The target is a Toprim domain-containing protein from Thalassolituus.

Target sequence: MKLPAEYKALVSAFDSLPGIGERAAGRMARWALNRAGGDELAQALQSALLSIRPCERCQIYISEDHCSVCDDLARGHEWLAVVAELEQAQILCDLGYSGQLFVLHGVLSPVAGVGPSQLPLAALQQRVSSIKPNTVYLLLTGSVEGDVTAQYLQRFLLDSHTLMQSFSDFIAQPMIGGAK

Starting minibinder: DEELEEQDRQLIEAMRKLMDAAAEQEDDPEQRERIRELFEEFERRPESKDVDFLKAFDALWDGYQELRRQQ

Predicted starting complex, target first:
């Protein structure tokens, strides 16, 4: 049996997703082709790719020039929390963290092909230089990759006061910057 | 400068753990050895022990990515 090249390409695209193997990718491809959900997924993906970009200051996803974090006048500039993933920034906001945020969208990872040039380090340096926080919290420790990333960033931000901590330890404490 | 040297030592140790983990994930024994040799070469370089440490670190990363492309 010979299947269309487009089907094989679709399976391969899903197979490229982190944590998705060939069998799961095949199921996703067939779901997309057999259900109206496939059309909705395609439209959502296309719309997101056309309109969404990382904020040049904090790297959260925005679709307009206004950034809900960076342009929030209630946020202090005393603390900058650096997190690996967008969900961590959302958790900090939900818990009442009132300082500045920066999202790396990754950690240094040989297996993922993420080196220093794949992280938004120029944006991070510019953000630190612009707001001049008293403390940069590197909320990255607790894994081998996160530990290397935290150590690298401490060296990269040599002119700044940095503190390394795991994300989970940070959110378990009374919030720095005015939250419980 | 002593704080800088301690930071560099801590980064080298963290990097060693990371490169060991990466090498263990490699199924090909020859590729595992090449990864280890790349890091050992980095540790022996004079620049990995001075103020320009991040340049040496970035070069190590570029070397690792090149080894990955050969597959």
């Amino acid at each position: 049996m010979k299947l269309p090249a487009e089907y094989k390409a679709l399976v391969s695209a899903f197979d490229s997703l982190p944590g998705i193997g060939e069998r799961a990718a095949g199921r996703m491809a067939r779901w997309a082709l057999n259900r109206a959900g496939g059309d909705e997924l395609a439209q959502a993906l296309q719309s997101a790719l056309l309109s969404i970009r990382p904020c040049e200051r904090c790297q959260i996803y925005i679709s307009e020039d206004h950034c809900s974090v960076c342009d929030d006048l209630a946020r202090g500039h005393e603390w900058l929390a650096v997190v690996a993933e967008l969900e961590q920034a959302q958790i900090l906001c939900d818990l009442g963290y009132s300082g500045q945020l920066f999202v790396l969208h990754g950690v240094l990872s040989p297996v993922a092909g993420v080196g220093p040039s794949q992280l938004p380090l120029a944006a991070l340096q510019q953000r630190v230089s612009s707001i001049k926080p008293n403390t940069v919290y590197l909320l990255l420790t607790g894994s081998v990759e996160g530990d290397v990333t935290a150590q690298y960033l401490q060296r990269f931000l040599l002119d700044s006061h940095t503190l390394m901590q795991s994300f989970s330890d940070f959110i378990a404490q009374p919030m720095i910057g005015g939250a419980k | 400068d002593e704080e800088l040297e301690e930071q560099d030592r801590q980064l080298i140790e963290a990097m060693r753990k990371l490169m060991d983990a990466a090498a263990e994930q490699e199924d090909d024994p020859e590729q595992r050895e090449r990864i280890r040799e790349l890091f050992e070469e980095f540790e022996r370089r004079p620049e990995s022990k001075d103020v320009d440490f991040l340049k040496a670190f970035d070069a190590l990363w570029d070397g690792y990515q090149e080894l990955r492309r050969q597959q």

Every structure and outcome here reflects a model's prediction of the interface, not a laboratory measurement.

## Candidate 1

The binder's first mutations were glutamine 7 to phenylalanine and glutamine 25 to tyrosine in helix 1, and tryptophan 61 to tyrosine in helix 3. Gln7 had touched target Gln154, Gln25 had grazed Val111, and Trp61 had lain across the target's Leu108–Pro116 stretch.

By the model, this was far less likely to bind than the start. No reliable pose emerged, leaving the cause unclear.

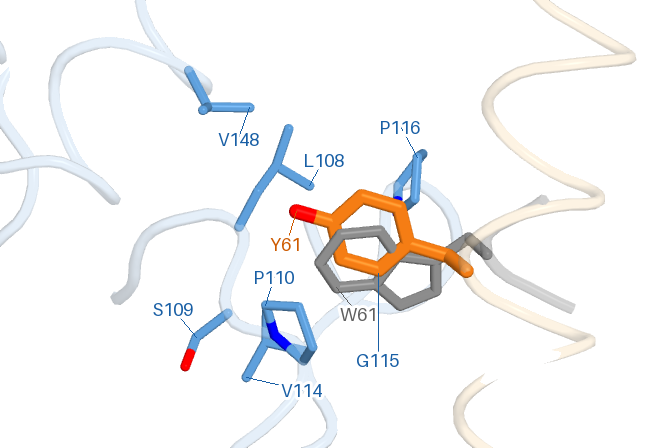
Tryptophan 61 (gray) to tyrosine (orange), with target residues including Leu108, Pro110 and Val114 in blue. The close-ups each come from a single predicted structure, whose polar contacts are dashed; the discussion ignores those that don't recur across predictions.

## Candidate 2

The starting design next took leucine 4 to tyrosine in helix 1, with leucine 54 to glutamine and tyrosine 64 to glutamate in helix 3. On the target, Leu4 had contacted Arg155 and Leu158; Leu54, Tyr152, Arg155 and Phe156; and Tyr64, Pro110.

The model judged binding far less likely. Gln54 only brushed the target, and Tyr4 lost Arg155. A polar amide may suit the aromatic patch poorly, though no mutation was isolated.

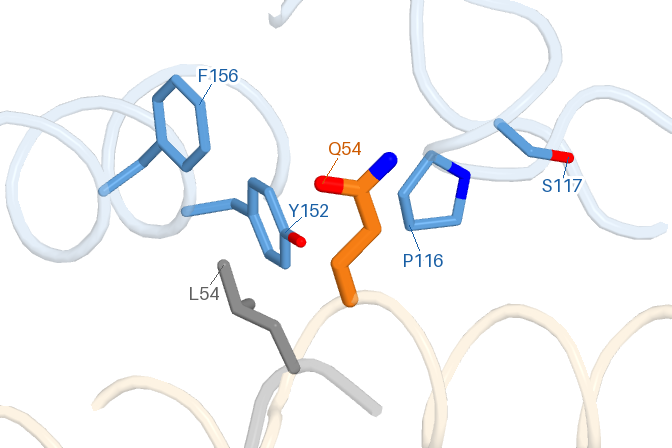
Leucine 54 to glutamine near target Tyr152 and Phe156, with the old binder overlaid on the new pose.

## Candidate 3

Leucine 4 to tyrosine returned, alongside alanine 22 to leucine and glutamine 25 to leucine, all in helix 1. Ala22 had rested against target Pro110.

This candidate was predicted less likely to bind than the start. Tyr4 and Leu22 kept their predecessors' partners, while Leu25 made no lasting contact. Binder Asp8 stopped packing against target Arg155, perhaps crowded by the tyrosine one turn away.

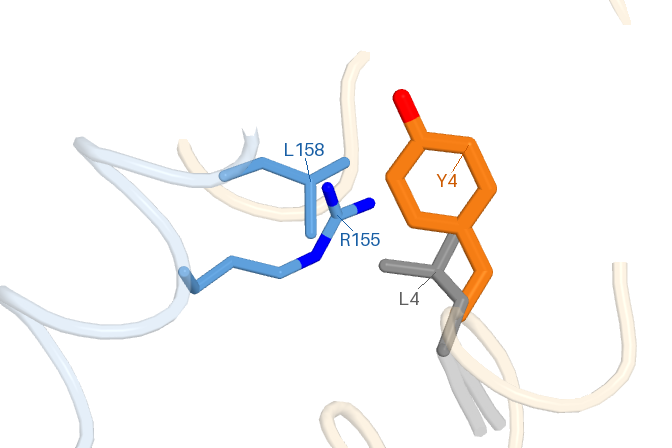
Leucine 4 to tyrosine beside target Arg155 and Leu158.

## Candidate 4

Glutamine 7 to leucine and alanine 22 to isoleucine altered the residues facing target Gln154 and Pro110, respectively.

The model found this more likely to bind, and it became the best design so far. Leu7 added target Arg155, Ile22 added Val111, and binder Gln65 hydrogen-bonded to the Pro110 backbone. Broader nonpolar packing probably helped, through either mutation or both.

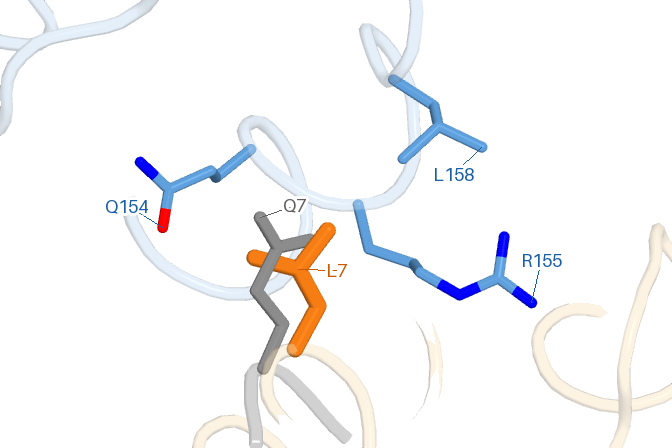
Glutamine 7 to leucine with target Gln154, Arg155 and Leu158.

## Candidate 5

Onto candidate 4 went leucine 7 to serine, leucine 54 to phenylalanine and aspartate 58 to leucine. Asp58, in helix 3, had touched target Pro116 and hydrogen-bonded to Tyr152.

Binding became far less likely in the prediction. Phe54 retained the leucine's partners, but Ser7 hardly reached the target and Leu58 could not form the hydrogen bond. Either loss could have mattered.

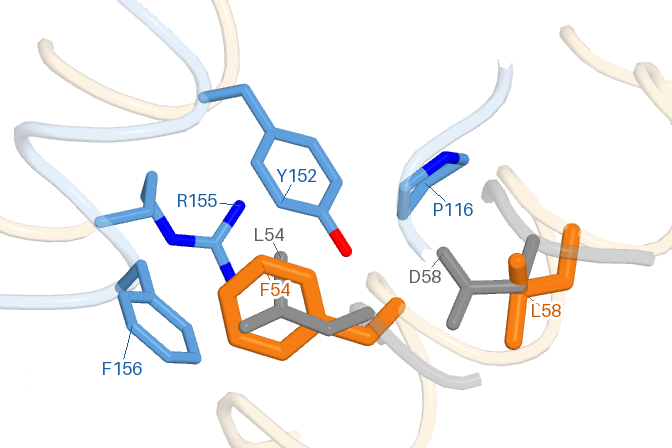
Leucine 54 to phenylalanine and aspartate 58 to leucine, with target Pro116, Tyr152 and Phe156.

## Candidate 6

This candidate combined leucine 11 to asparagine, isoleucine 22 to methionine and tryptophan 61 to leucine. Leu11, in helix 1, had met target Gln151 and Tyr152, while Ile22 and Trp61 had both held the Pro110 loop.

It was far less likely to bind than candidate 4, according to the model, which could not place it with confidence. Removing nonpolar surface from both helices may have been too much.

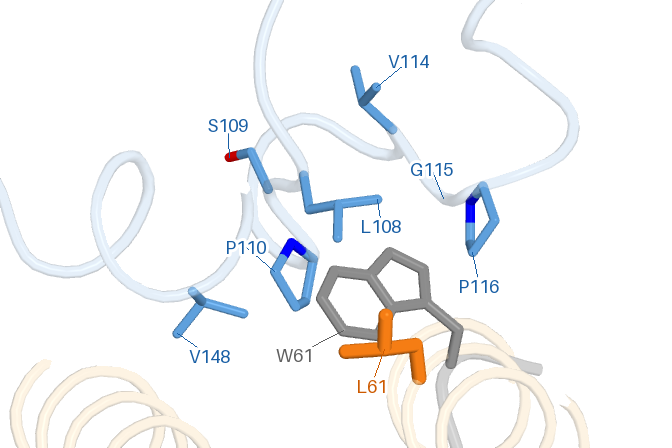
Tryptophan 61 to leucine near target Leu108, Pro110 and Val114.

## Candidate 7

Here alanine 14 went to isoleucine and tryptophan 61 to threonine. Ala14, in helix 1, had faced target Val148, and Trp61 had hydrogen-bonded to the Val114 backbone.

The model rated binding less likely than for candidate 4. Ile14 added target Asp147 and Gln151, but Thr61 lost Leu108, Ser109, Pro116 and the hydrogen bond. Threonine was probably too small to span the loop.

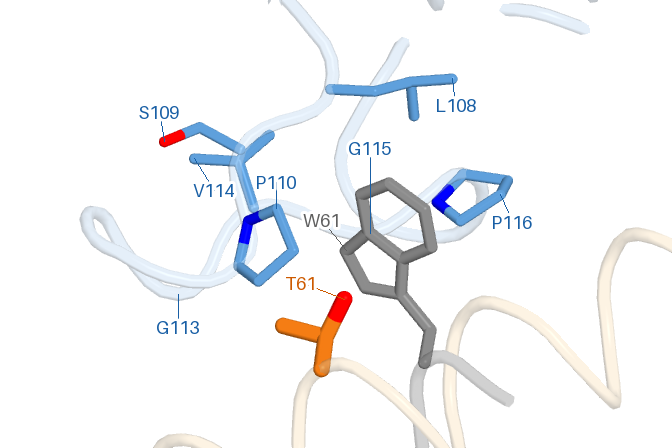
Tryptophan 61 to threonine with target Pro110, Gly113 and Val114.

## Candidate 8

The mutations were glutamine 10 to histidine, leucine 11 to glutamine and aspartate 50 to glutamine. Gln10, beside Leu11, had skimmed target Gln151 and Gln154; Asp50, in a binder loop, had no consistent partner.

By the model, binding was about as likely as before, so candidate 4 stayed. His10 and Gln11 only grazed target Gln151. Binder Phe53 gained target Val148 and Gln151, possibly offsetting packing lost along helix 1.

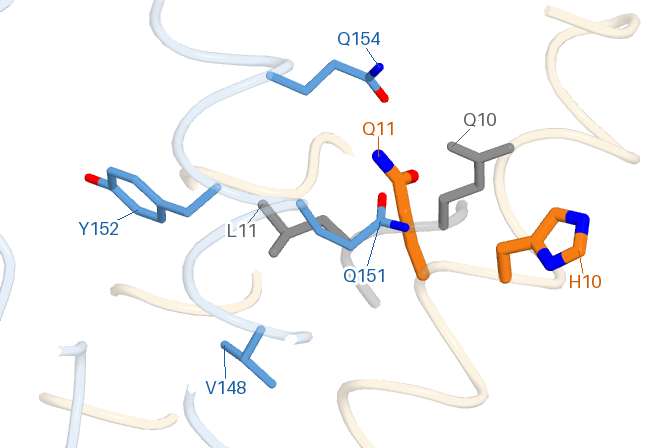
Leucine 11 to glutamine and glutamine 10 to histidine near target Gln151, Tyr152 and Gln154.

## Candidate 9

Next came methionine 15 to glutamine, aspartate 58 to glycine and arginine 68 to lysine. Met15, in helix 1, had touched target Val148. In helix 3, Asp58 had bonded to target Tyr152, and Arg68 to the backbone of Pro110 and Val111.

The prediction made this far less likely to bind. Gly58 and Lys68 lost steady contact, and Gln15 scarcely reached target Val148. The missing hydrogen bonds may explain it, and glycine can also loosen a helix.

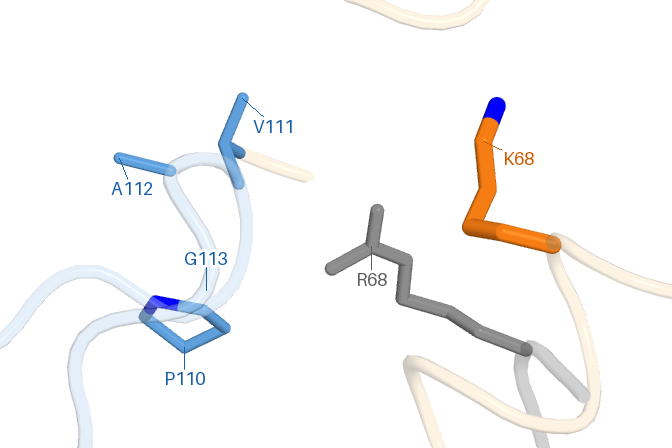
Arginine 68 to lysine beside target Pro110 through Gly113.

## Candidate 10

Arginine 68 to lysine was then paired with phenylalanine 57 to tyrosine. Phe57, in helix 3, had nestled among target Leu108, Pro116, Val148 and Tyr152.

Relative to candidate 4, the model considered binding less likely. Tyr57 kept those neighbours, whereas Lys68 bonded only to the target's Val111 backbone. Lysine probably bridges backbone carbonyls less well than arginine's broad guanidinium.

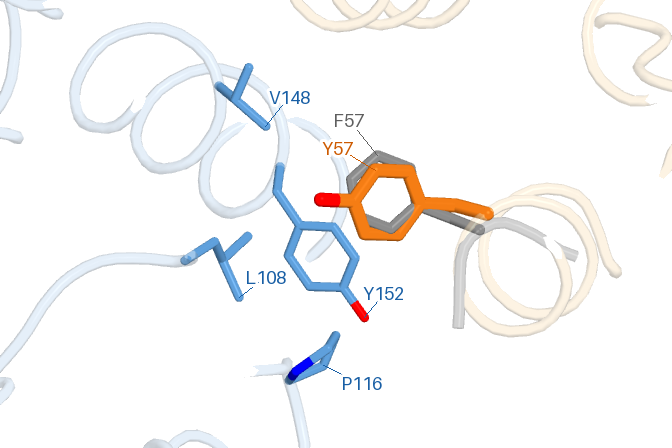
Phenylalanine 57 to tyrosine among target Leu108, Pro116, Val148 and Tyr152.

## Candidate 11

Phenylalanine 57 to tyrosine recurred with glutamine 10 to proline and glutamate 37 to glutamine. Gln10 had made only glancing contact, and Glu37, in helix 2, none that persisted.

This design came out far less likely to bind in the model. Tyr57 again kept its neighbours, but binder Leu4 lost target Arg155 and Trp61 lost Leu108. Proline, lacking a backbone amide hydrogen, plausibly distorted helix 1.

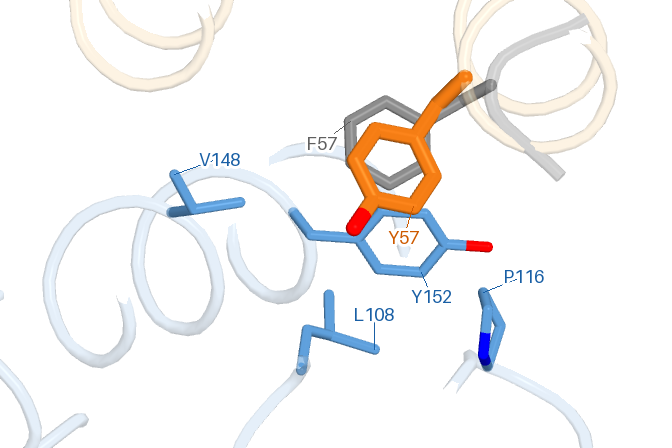
Phenylalanine 57 to tyrosine near target Pro116 and Tyr152.

## Candidate 12

This set comprised aspartate 8 to histidine, leucine 18 to phenylalanine and leucine 54 to alanine. In helix 1, Asp8 had formed a salt bridge with target Arg155, and Leu18 had contacted Pro110, Val144 and Val148. Leu54 had covered the target's aromatic patch.

The model deemed binding far less likely and gave no trustworthy pose. Removing the salt bridge, crowding position 18 or shrinking position 54 could each have contributed.

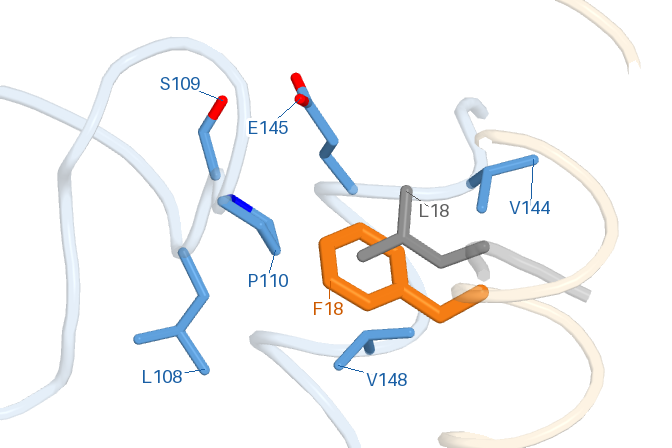
Leucine 18 to phenylalanine with target Pro110, Val144 and Val148.

## Candidate 13

Isoleucine 22 to valine and tyrosine 64 to valine shortened two residues lying against target Pro110.

The predicted likelihood of binding was essentially unchanged, and candidate 4 remained. Val22 kept target Pro110, while Val64 merely brushed it. Binder Arg68 now packed there too, perhaps compensating.

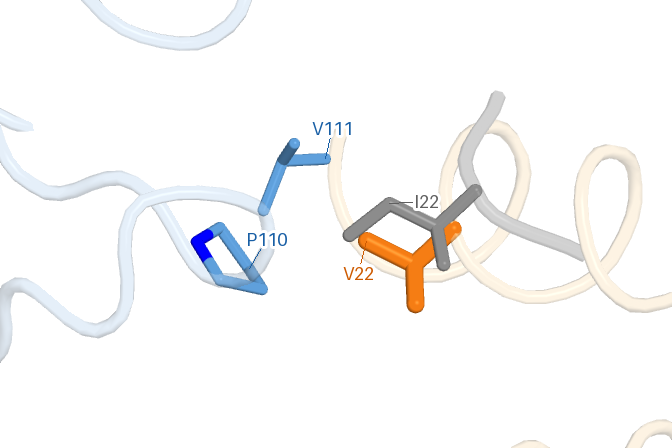
Isoleucine 22 to valine beside target Pro110 and Val111.

## Candidate 14

Candidate 4 then received isoleucine 22 to leucine, leucine 54 to valine and tryptophan 61 to phenylalanine. Ile22 and Trp61 had engaged the target's Pro110 loop, and Leu54 its Tyr152, Arg155 and Phe156.

This was more likely to bind, by the model, and all three mutations were carried forward. Leu22 held target Pro110, and Phe61 covered most of the tryptophan's footprint without its hydrogen bond. Val54 touched only lightly, but binder Phe53 gained target Arg155, and Asp58 hydrogen-bonded to Ser117. The smaller side chains may have let helix 3 settle better.

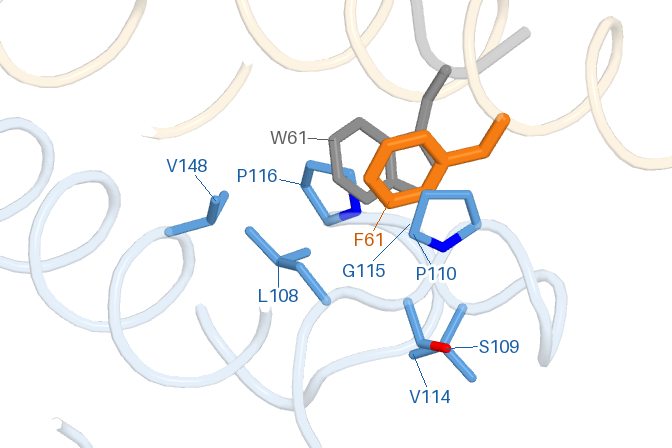
Tryptophan 61 to phenylalanine with target Leu108, Pro110 and Val114.

## Candidate 15

The best design so far took leucine 4 to arginine, methionine 15 to threonine and phenylalanine 57 to tyrosine. On the target, Leu4 had touched Arg155, Met15 had grazed Val148, and Phe57 had met Leu108, Pro116 and Tyr152.

The model found binding more likely, and the mutations were kept. Arg4 added target Leu158 but put a positive charge near Arg155. Thr15 still grazed target Val148, and Tyr57 lost Leu108. These contacts do not readily explain the gain.

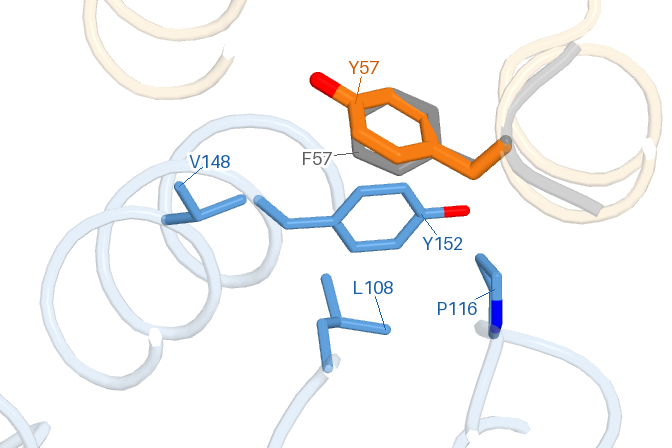
Phenylalanine 57 to tyrosine beside target Leu108, Pro116 and Tyr152.

## The final design

Candidate 15 was the overall best, predicted far more likely to bind than the start. Its new residues were Arg4, Leu7, Thr15, Leu22, Val54, Tyr57 and Phe61.

Final sequence: DEEREELDRQLIEATRKLMDALAEQEDDPEQRERIRELFEEFERRPESKDVDFVKAYDALFDGYQELRRQQ

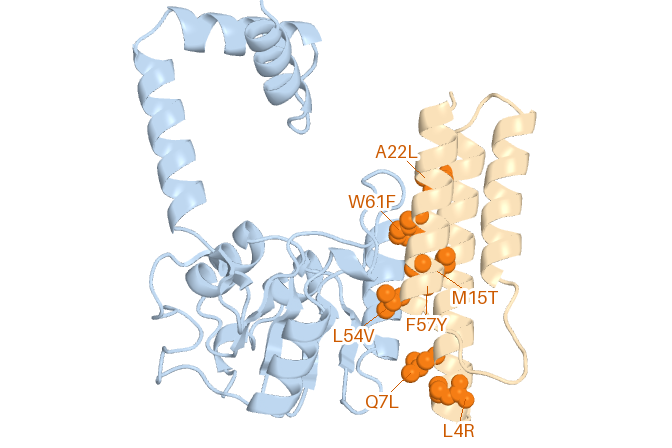
The final complex, with the target pale blue, the binder pale orange and side chains differing from the start as orange spheres.

## What the target wants

The predictions favored binder helices 1 and 3 covering the target's Pro110 loop and Val144–Arg155 helix. Since mutations always came in groups, individual preferences remain inferences.

On helix 1, they favored aliphatic residues at 7, 14, 18 and 22, with Asp8 pairing with target Arg155. Leu11 also packed against the target helix, though glutamine was tolerated there in one combination.

On helix 3, they favored phenylalanine or tryptophan at 61 across the target loop, an aromatic ring at 57 against target Tyr152, and valine or leucine at 54. Binder Asp58, Gln65 and Arg68 supplied hydrogen bonds, the latter two to the target loop's backbone.

The binder changes to avoid, seen only in candidates predicted less likely to bind, included tyrosine, leucine or threonine at 61, loss of either Asp8 or Asp58, lysine at 68, and proline or glycine within the contact helices.